# A nanobody against a transposase domain, one substitution after another

The surface this nanobody covers is built mostly from helices, with a few loop residues alongside. It is rich in leucine, valine and aromatic side chains, with scattered polar groups. It belongs to a transposase IS66 C-terminal domain-containing protein from the Bacillus cereus group.

Target sequence: MFSNTPRGARGSAIMYSVVETAKENNLSPYHYLLYLFETLPNIDLNNKEEIDKVLPWSTELPPRCRLPKKVK

Starting nanobody: EVQLVESGGGLVQPGRSLTLSCAASGFTSSKYVMGWYRQAPGKQRELVAAIDSGVTLYADSVKGRFTISRDNAKNSIYLQMNSLRPEDTALYYCAAMRYSFGDIESYWGQGTQVTVSS

The two are predicted to dock like this:
């Protein structure tokens, strides 16, 4: 089960950086940007299912995008 | 009106340099991931470089030769292309992207031709 992402139509939407969103989801910003931009030309932006696969919280992201969890 | 306008393309000899520019209008480009793609005849469009929040990335084929940069005051990005090769010949596109309510907002330019030939 995944949770709904809060929607901020105002100031939050203006501050939505892909890099910061990747960090919030324990993703490497470099590898996630690379994957996203390599995939973007092939995504049908009218197809929600295709969009969902590349969002930062998707379970279908390549493993190279994920950072290992830090343990002290 | 949202617009991305590429410029700086041309015909150059191998080993030379070009600088591409992409001017954005109708939106604030610093709030978007910006990037360059290229498409050669008979090939699929491929990523060249992208920039967001100080993170830059490059396709392996251009690393060490191309540099992406952003000038927020001019609402523009640039691609410095050094040591050009014939295989860099392509139509180069500027693109912008950001997230919007679980969706993707993107814009594309019309492209500027780069031809590397002797």
């Amino acid at each position: 089960m995944f949770s709904n992402t809060p929607r901020g139509a105002r100031g939050s939407a203006i501050m939505y950086s892909v890099v910061e969103t990747a960090k919030e989801n324990n993703l490497s910003p470099y590898h996630y940007l690379l994957y996203l931009f390599e995939t973007l030309p092939n995504i049908d932006l009218n197809n929600k299912e295709e969009i969902d696969k590349v969002l930062p919280w998707s379970t279908e992201l390549p493993p190279r995008c994920r950072l290992p969890k830090k343990v002290k | 009106e949202v617009q991305l306008v590429e410029s700086g393309g041309g015909l150059v000899q191998p080993g030379r340099s070009l600088t591409l520019s992409c001017a954005a209008s109708g939106f604030t480009s610093s709030k978007y991931v910006m990037g360059w793609y290229r498409q050669a005849p008979g090939k699929q469009r491929e990523l060249v470089a992208a920039i967001d929040s100080g993170v830059t990335l490059y396709a392996d084929s251009v690393k060490g030769r191309f540099t992406i940069s952003r000038d927020n005051a001019k609402n523009s990005i640039y691609l410095q292309m050094n040591s050009l090769r014939p295989e860099d010949t392509a139509l180069y596109y500027c693109a912008a992207m950001r997230y919007s309510f679980g969706d993707i907002e993107s814009y594309w330019g019309q492209g500027t031709q780069v031809t590397v030939s002797s």

Residues are numbered sequentially along each chain, without an antibody numbering scheme. Each round alters the template, meaning the best binder so far, and is judged against it. All structures and binding effects here are computed, not measured, and may be mistaken.

## CDR1, the framework and CDR3

Round 1. Binder V33 in CDR1 rests against target V18, L33 and F37, while its neighbour G35 grazes target F37. What happens with V to L at position 33 and G to D at position 35?

Result: The pair is computed to be unfavorable, and the template stays. No reliable pose emerges. Crowding or a buried charge near target F37 could be responsible, but the two substitutions cannot be separated.

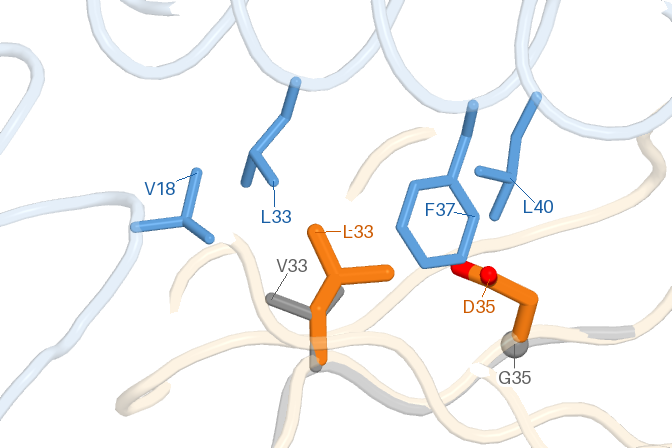
V to L at position 33 and G to D at position 35, laid onto the earlier pose, with old side chains gray, new ones orange, and target V18, L33, F37 and L40 blue. In every panel, a dashed line is a polar contact in that particular model; only those that persist from model to model count as bonds in the text.

Round 2. In CDR3, binder I104 lies against target L45 and I51. What does I to E at position 104 do?

Result: It is computed to be unfavorable and is dropped. The variant cannot be placed with confidence. A likely reason is that a carboxylate gives up water among these aliphatic side chains and gets no polar partner in return.

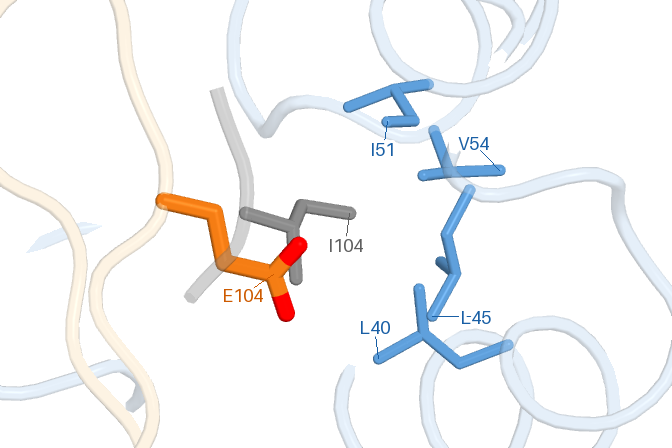
I to E at position 104, with target L40, L45, I51 and V54.

Round 3. Binder M97 sits among target V18, L36, F37 and L40, and binder G102 just reaches target I51 and L55. How do M to D at position 97 and G to D at position 102 fare?

Result: Together they are computed to be unfavorable, so neither is kept. The new contacts are uncertain. Charge in the methionine's nonpolar surroundings is a plausible cost, though this round alone cannot assign blame.

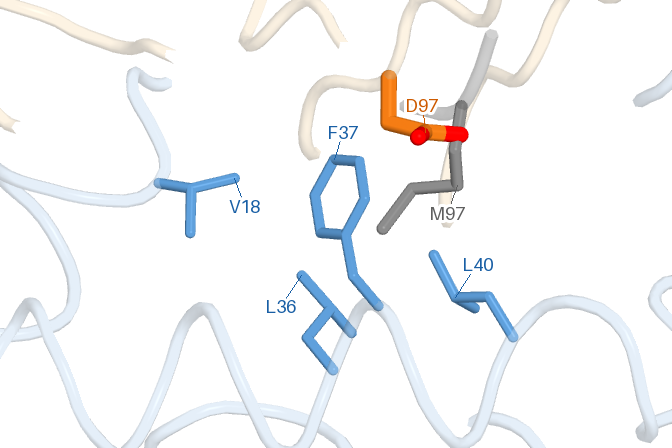
M to D at position 97, with target V18, L36, F37 and L40.

Round 4. Binder Y99 touches target V18, T21, Y32, L55 and P56, and hydrogen-bonds to Y32. What follows from Y to I at position 99?

Result: The change is computed to be neutral, leaving the template in place. Isoleucine meets target V18, Y32, L36 and P56, and binder W108 gains contact with target L40. Nonpolar packing may make up for the lost hydrogen bond.

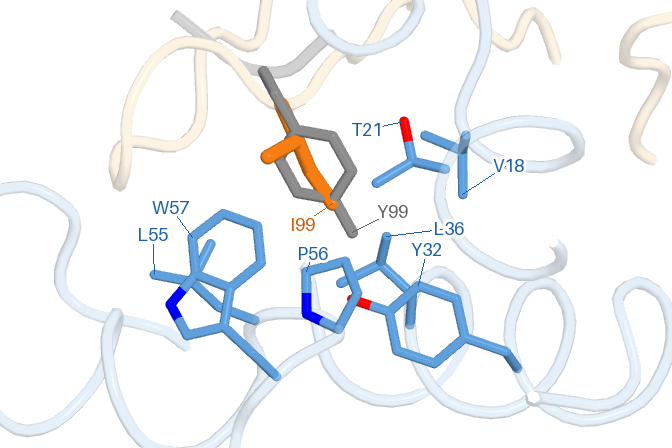
Y to I at position 99, with target V18, T21, Y32, L36, L55 and P56.

Round 5. Return to binder I104, beside target L45 and I51. What about I to L at position 104?

Result: This is computed to make little difference, and isoleucine stays. Leucine keeps the same partners, as might be expected of an equally nonpolar isomer. Binder R45 and W108 also reach target P41 and L40, respectively, without evident benefit.

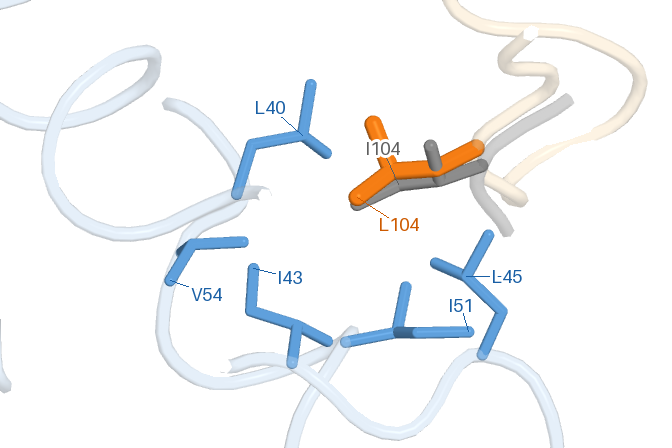
I to L at position 104, with target L40, I43, L45, I51 and V54.

## CDR2 and position 99

Round 6. Binder L57 in CDR2 leans on the target helix bearing Y30, L33 and L34. What is the effect of L to V at position 57?

Result: The substitution is computed to be favorable and enters the template. Valine touches the same target residues, so the contacts do not explain the gain. Perhaps a shorter side chain fits against this helix with less strain.

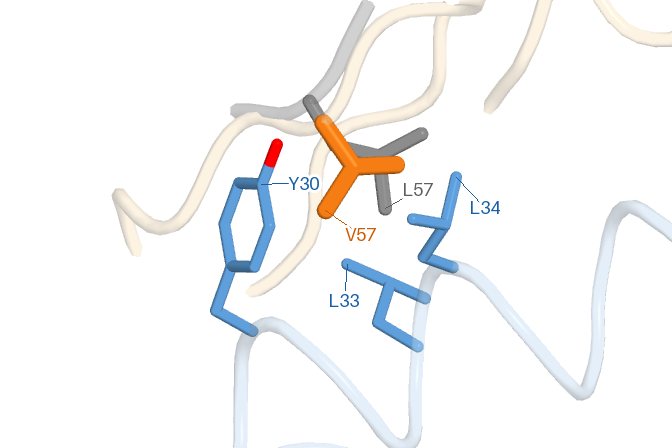
L to V at position 57, with target Y30, L33 and L34.

Round 7. Binder D52 hydrogen-bonds to the backbone of target V18 and V19 and rests against V19. Binder Y99 contacts target V18, T21, L55 and P56 and hydrogen-bonds to Y32. What comes of D to M at position 52 with Y to T at position 99?

Result: This combination is computed to be strongly unfavorable and is set aside. No dependable pose is found. Methionine cannot reproduce aspartate's bonds to the backbone, and threonine offers less surface than tyrosine; either loss could matter.

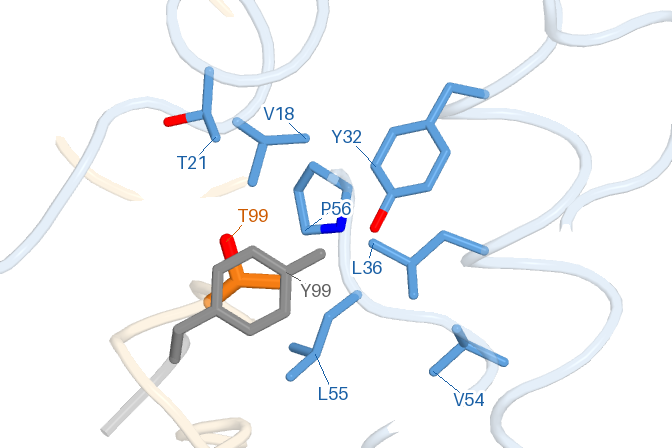
Y to T at position 99, with target V18, T21, Y32, L55 and P56.

Round 8. The template's Y99 still has its bond to target Y32 and its contacts with V18, T21, L55 and P56. How does Y to L at position 99 compare?

Result: It is computed to be about even, so tyrosine remains. Leucine holds on to target V18, T21 and P56, while binder V55 picks up target L33 and binder S100 picks up target M15. The bond to Y32 appears dispensable.

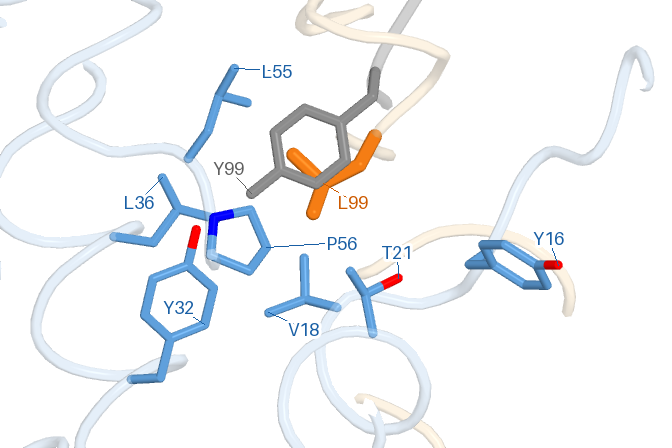
Y to L at position 99, with target V18, T21, Y32, L55 and P56.

Round 9. Binder T56 only brushes target Y30. What should we expect from T to I at position 56?

Result: The computed effect is neutral, and the template is unchanged. Isoleucine also just skims target Y30, although binder V55 gains contact with target L33. Position 56 is probably too peripheral for added hydrophobicity to count.

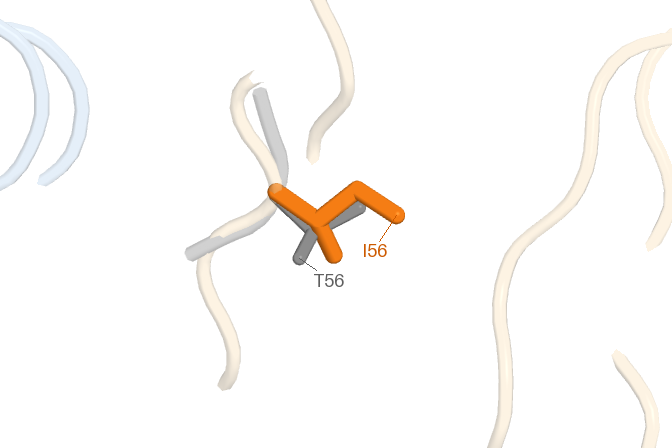
T to I at position 56, with no target residue near enough to be drawn.

Round 10. Binder V55 touches target V19 and P29, while binder Y99 meets target V18, T21, L55 and P56 and bonds to Y32. What if V to A at position 55 accompanies Y to L at position 99?

Result: The pair is computed to be neutral and is not carried forward. Alanine scarcely reaches target V19 and L33, leucine retains target V18 and P56, and binder S53 loses target V19. The missing contacts seem to contribute little, unless the substitutions offset each other.

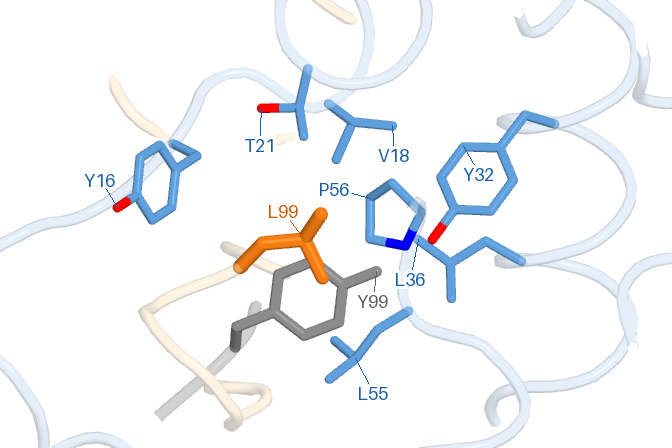
Y to L at position 99, with target Y16, V18, Y32 and P56.

## The later part of CDR3

Round 11. In the present template, binder G102 lies just within reach of target K48 and I51. What does G to D at position 102 do alone?

Result: It is computed to be neutral, and glycine stays. Aspartate lies against target K48, forming a salt bridge and a hydrogen bond from its own backbone. The cost of shedding water may cancel that attraction. This also points to position 97 as the likelier problem in round 3, though the template has since changed.

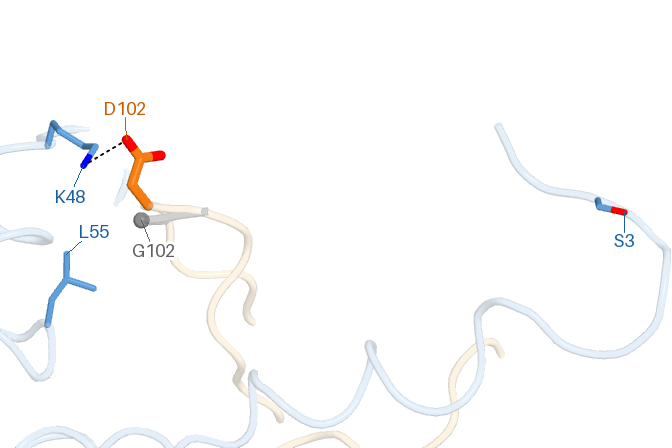
G to D at position 102, with target S3, K48 and L55.

Round 12. Binder S106 makes glancing contact with target L45. Where does S to L at position 106 lead?

Result: Leucine is computed to be favorable, and this variant becomes the template. The new side chain settles against target L40 and L45. It probably extends the hydrophobic interface over surface that the small, polar serine leaves uncovered.

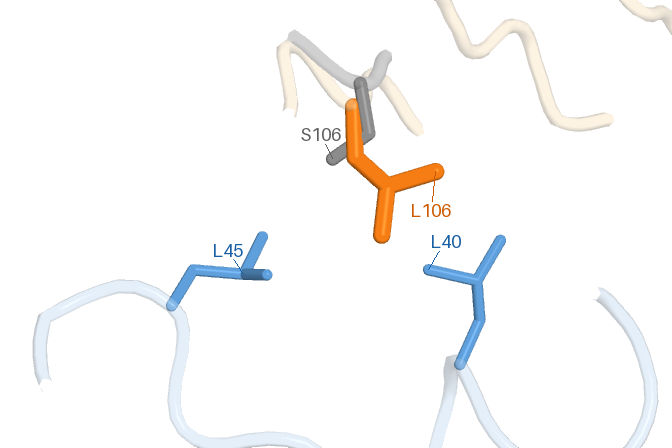
S to L at position 106, with target L40 and L45.

## Across the three binding loops

Round 13. Binder V33 contacts target V18, L33 and F37, and binder S53 contacts target V19. How does the design respond to V to A at position 33 and S to D at position 53?

Result: The combination is computed to be favorable, and both substitutions join the template. Alanine keeps target V18 and F37. Aspartate retains target V19 and hydrogen-bonds to S17, despite the like charge of target E20 nearby. Binder D52 and V55 now reach target L33. Closer seating, the polar bond or both may help; neither substitution can take sole credit.

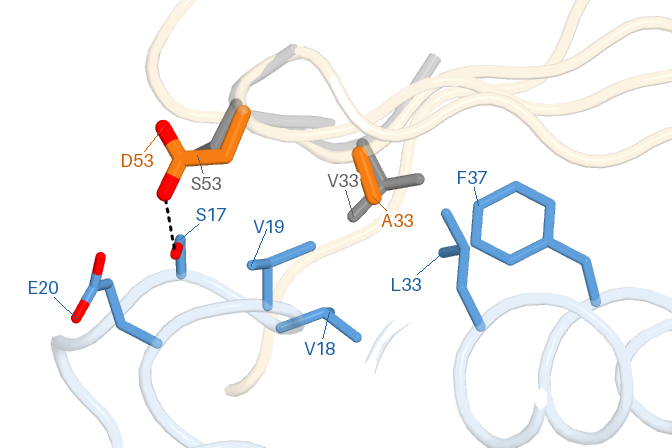
V to A at position 33 and S to D at position 53, with target S17, V18, V19, E20, L33 and F37.

Round 14. Binder Y99 now rests on target V18, L55 and P56, still bonded to Y32. What does Y to L at position 99 bring in this setting?

Result: Once more it is computed to be neutral, and the template holds. Leucine touches target Y16, V18 and P56, and its backbone hydrogen-bonds to that of Y16. One set of contacts seems to stand in for another.

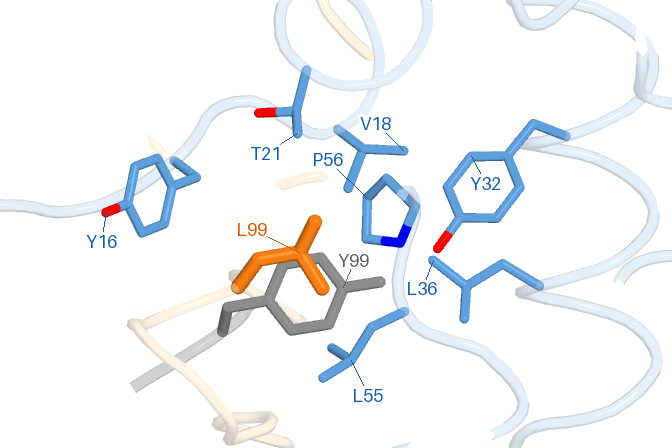
Y to L at position 99, with target Y16, V18, Y32, L55 and P56.

Round 15. Binder G35 grazes target F37, and binder V57 lies along target Y30, L33 and L34. What happens with G to I at position 35 and V to M at position 57?

Result: The pair is computed to be strongly unfavorable and is discarded. Yet both new side chains touch target F37, methionine keeps valine's partners, binder R45 reaches target P41, and binder Y99 reaches target T21. More contact need not mean a better fit: extra bulk at either position may crowd the region around F37.

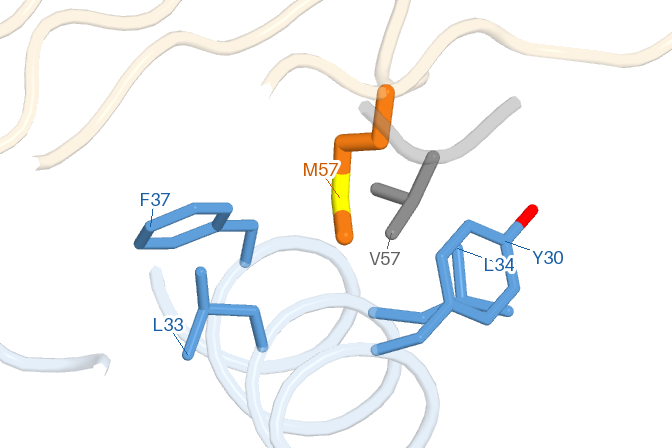
V to M at position 57, with target Y30, L33, L34 and F37.

Round 16. Binder I104 now spans target L40, L45 and I51. How does I to P at position 104 turn out?

Result: Proline is computed to be unfavorable and is not adopted. Of those partners it keeps only I51, although binder Y99 gains a backbone hydrogen bond with target Y16. Reduced hydrophobic coverage is a likely cause, and proline may also constrain the loop.

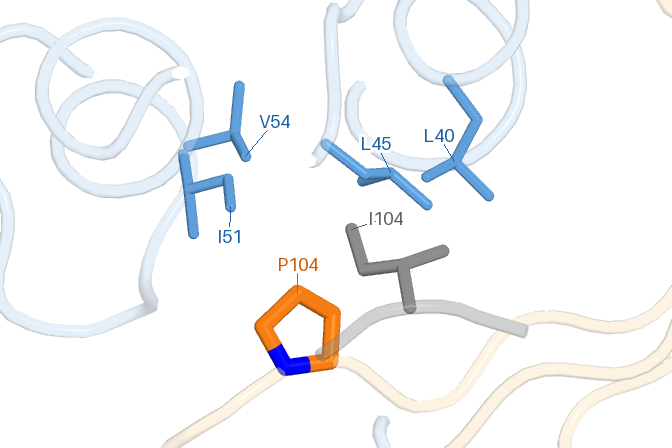
I to P at position 104, with target L40, L45, I51 and V54.

Round 17. Binder D52 bonds to the backbone of target V18 and V19 and touches target V19 and L33. What is the effect of D to L at position 52?

Result: The substitution is computed to be strongly unfavorable, so aspartate stays. Leucine contacts target V18, V19 and L33 but lacks the hydrogen bonds. Binder V55 loses target V19, binder M97 loses target F37, and binder D53 is no longer close to target E20. Aspartate's bonds probably anchor the interface, which would also fit round 7.

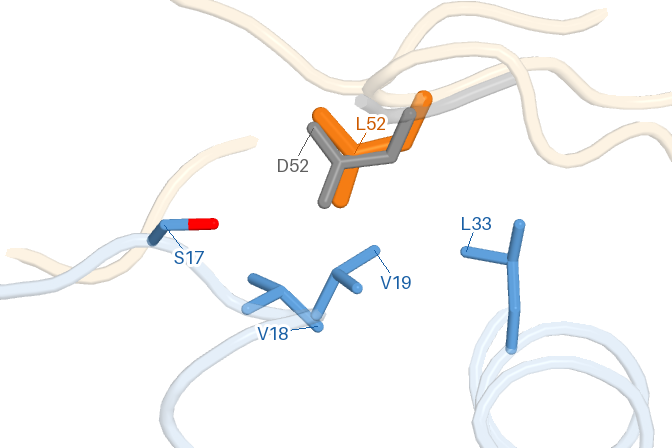
D to L at position 52, with target S17, V18, V19 and L33.

Round 18. With binder I104 against target L40, L45 and I51, how does I to L at position 104 fare on this template?

Result: The exchange is computed to be neutral, and isoleucine is retained. Leucine covers target L45 and I51 but not L40, while binder Y99 gains target T21. Either aliphatic side chain appears to serve.

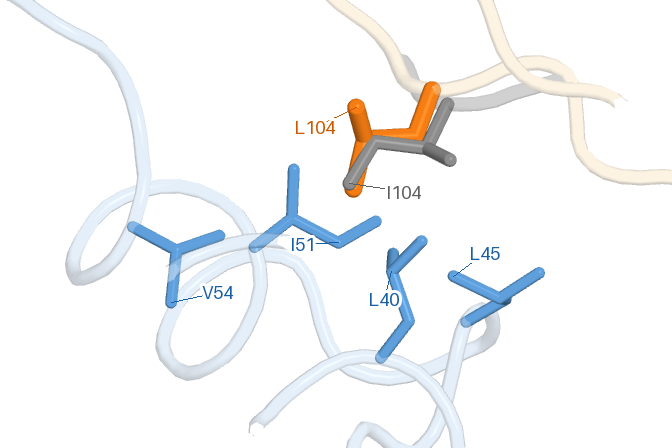
I to L at position 104, with target L40, L45, I51 and V54.

## The whole interface

The best design is the template from round 13. It carries V to A at position 33, S to D at position 53, L to V at position 57 and S to L at position 106. It is computed to be far more favorable than the start, and its interface is predicted with confidence.

Final nanobody: EVQLVESGGGLVQPGRSLTLSCAASGFTSSKYAMGWYRQAPGKQRELVAAIDDGVTVYADSVKGRFTISRDNAKNSIYLQMNSLRPEDTALYYCAAMRYSFGDIELYWGQGTQVTVSS

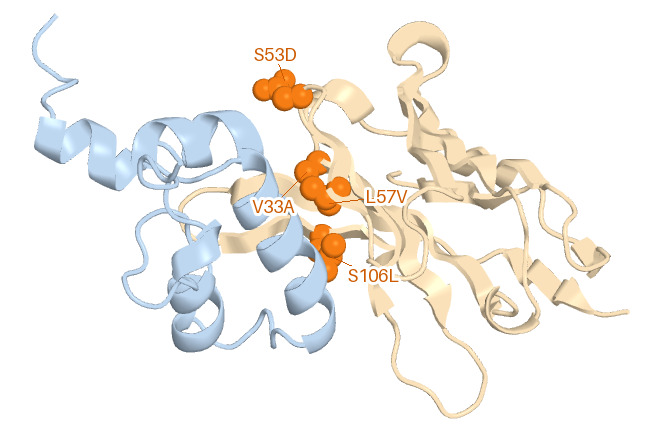
The final complex, with the target pale blue, the binder pale orange, and side chains that differ from the start as orange spheres.

What does this target want from a binder? The predictions favor a closely fitted hydrophobic face with a polar anchor. The clearest preference is for aspartate at binder position 52, bonded to the backbone of target V18 and V19. Binder D53, which reaches target S17, is favored in combination with the small A33.

Around target F37 and its helix, the predictions favor compact binder residues, G35 and V57, with the nonpolar M97 alongside. Framework Y37, L47 and A50 also contact target F37, but no round tests them. Over target L40, L45 and I51, the preference is for isoleucine or leucine at binder position 104 and leucine at 106. Position 99 accepts tyrosine, leucine or isoleucine, and the substitutions tried at 55, 56 and 102 offer no predicted gain.

The predictions argue against a hydrophobic replacement at binder position 52, glutamate or proline at 104, and probably aspartate at 97. Added bulk at 33, 35 and 57 and charge at 35 also look risky, though that evidence comes mostly from paired substitutions.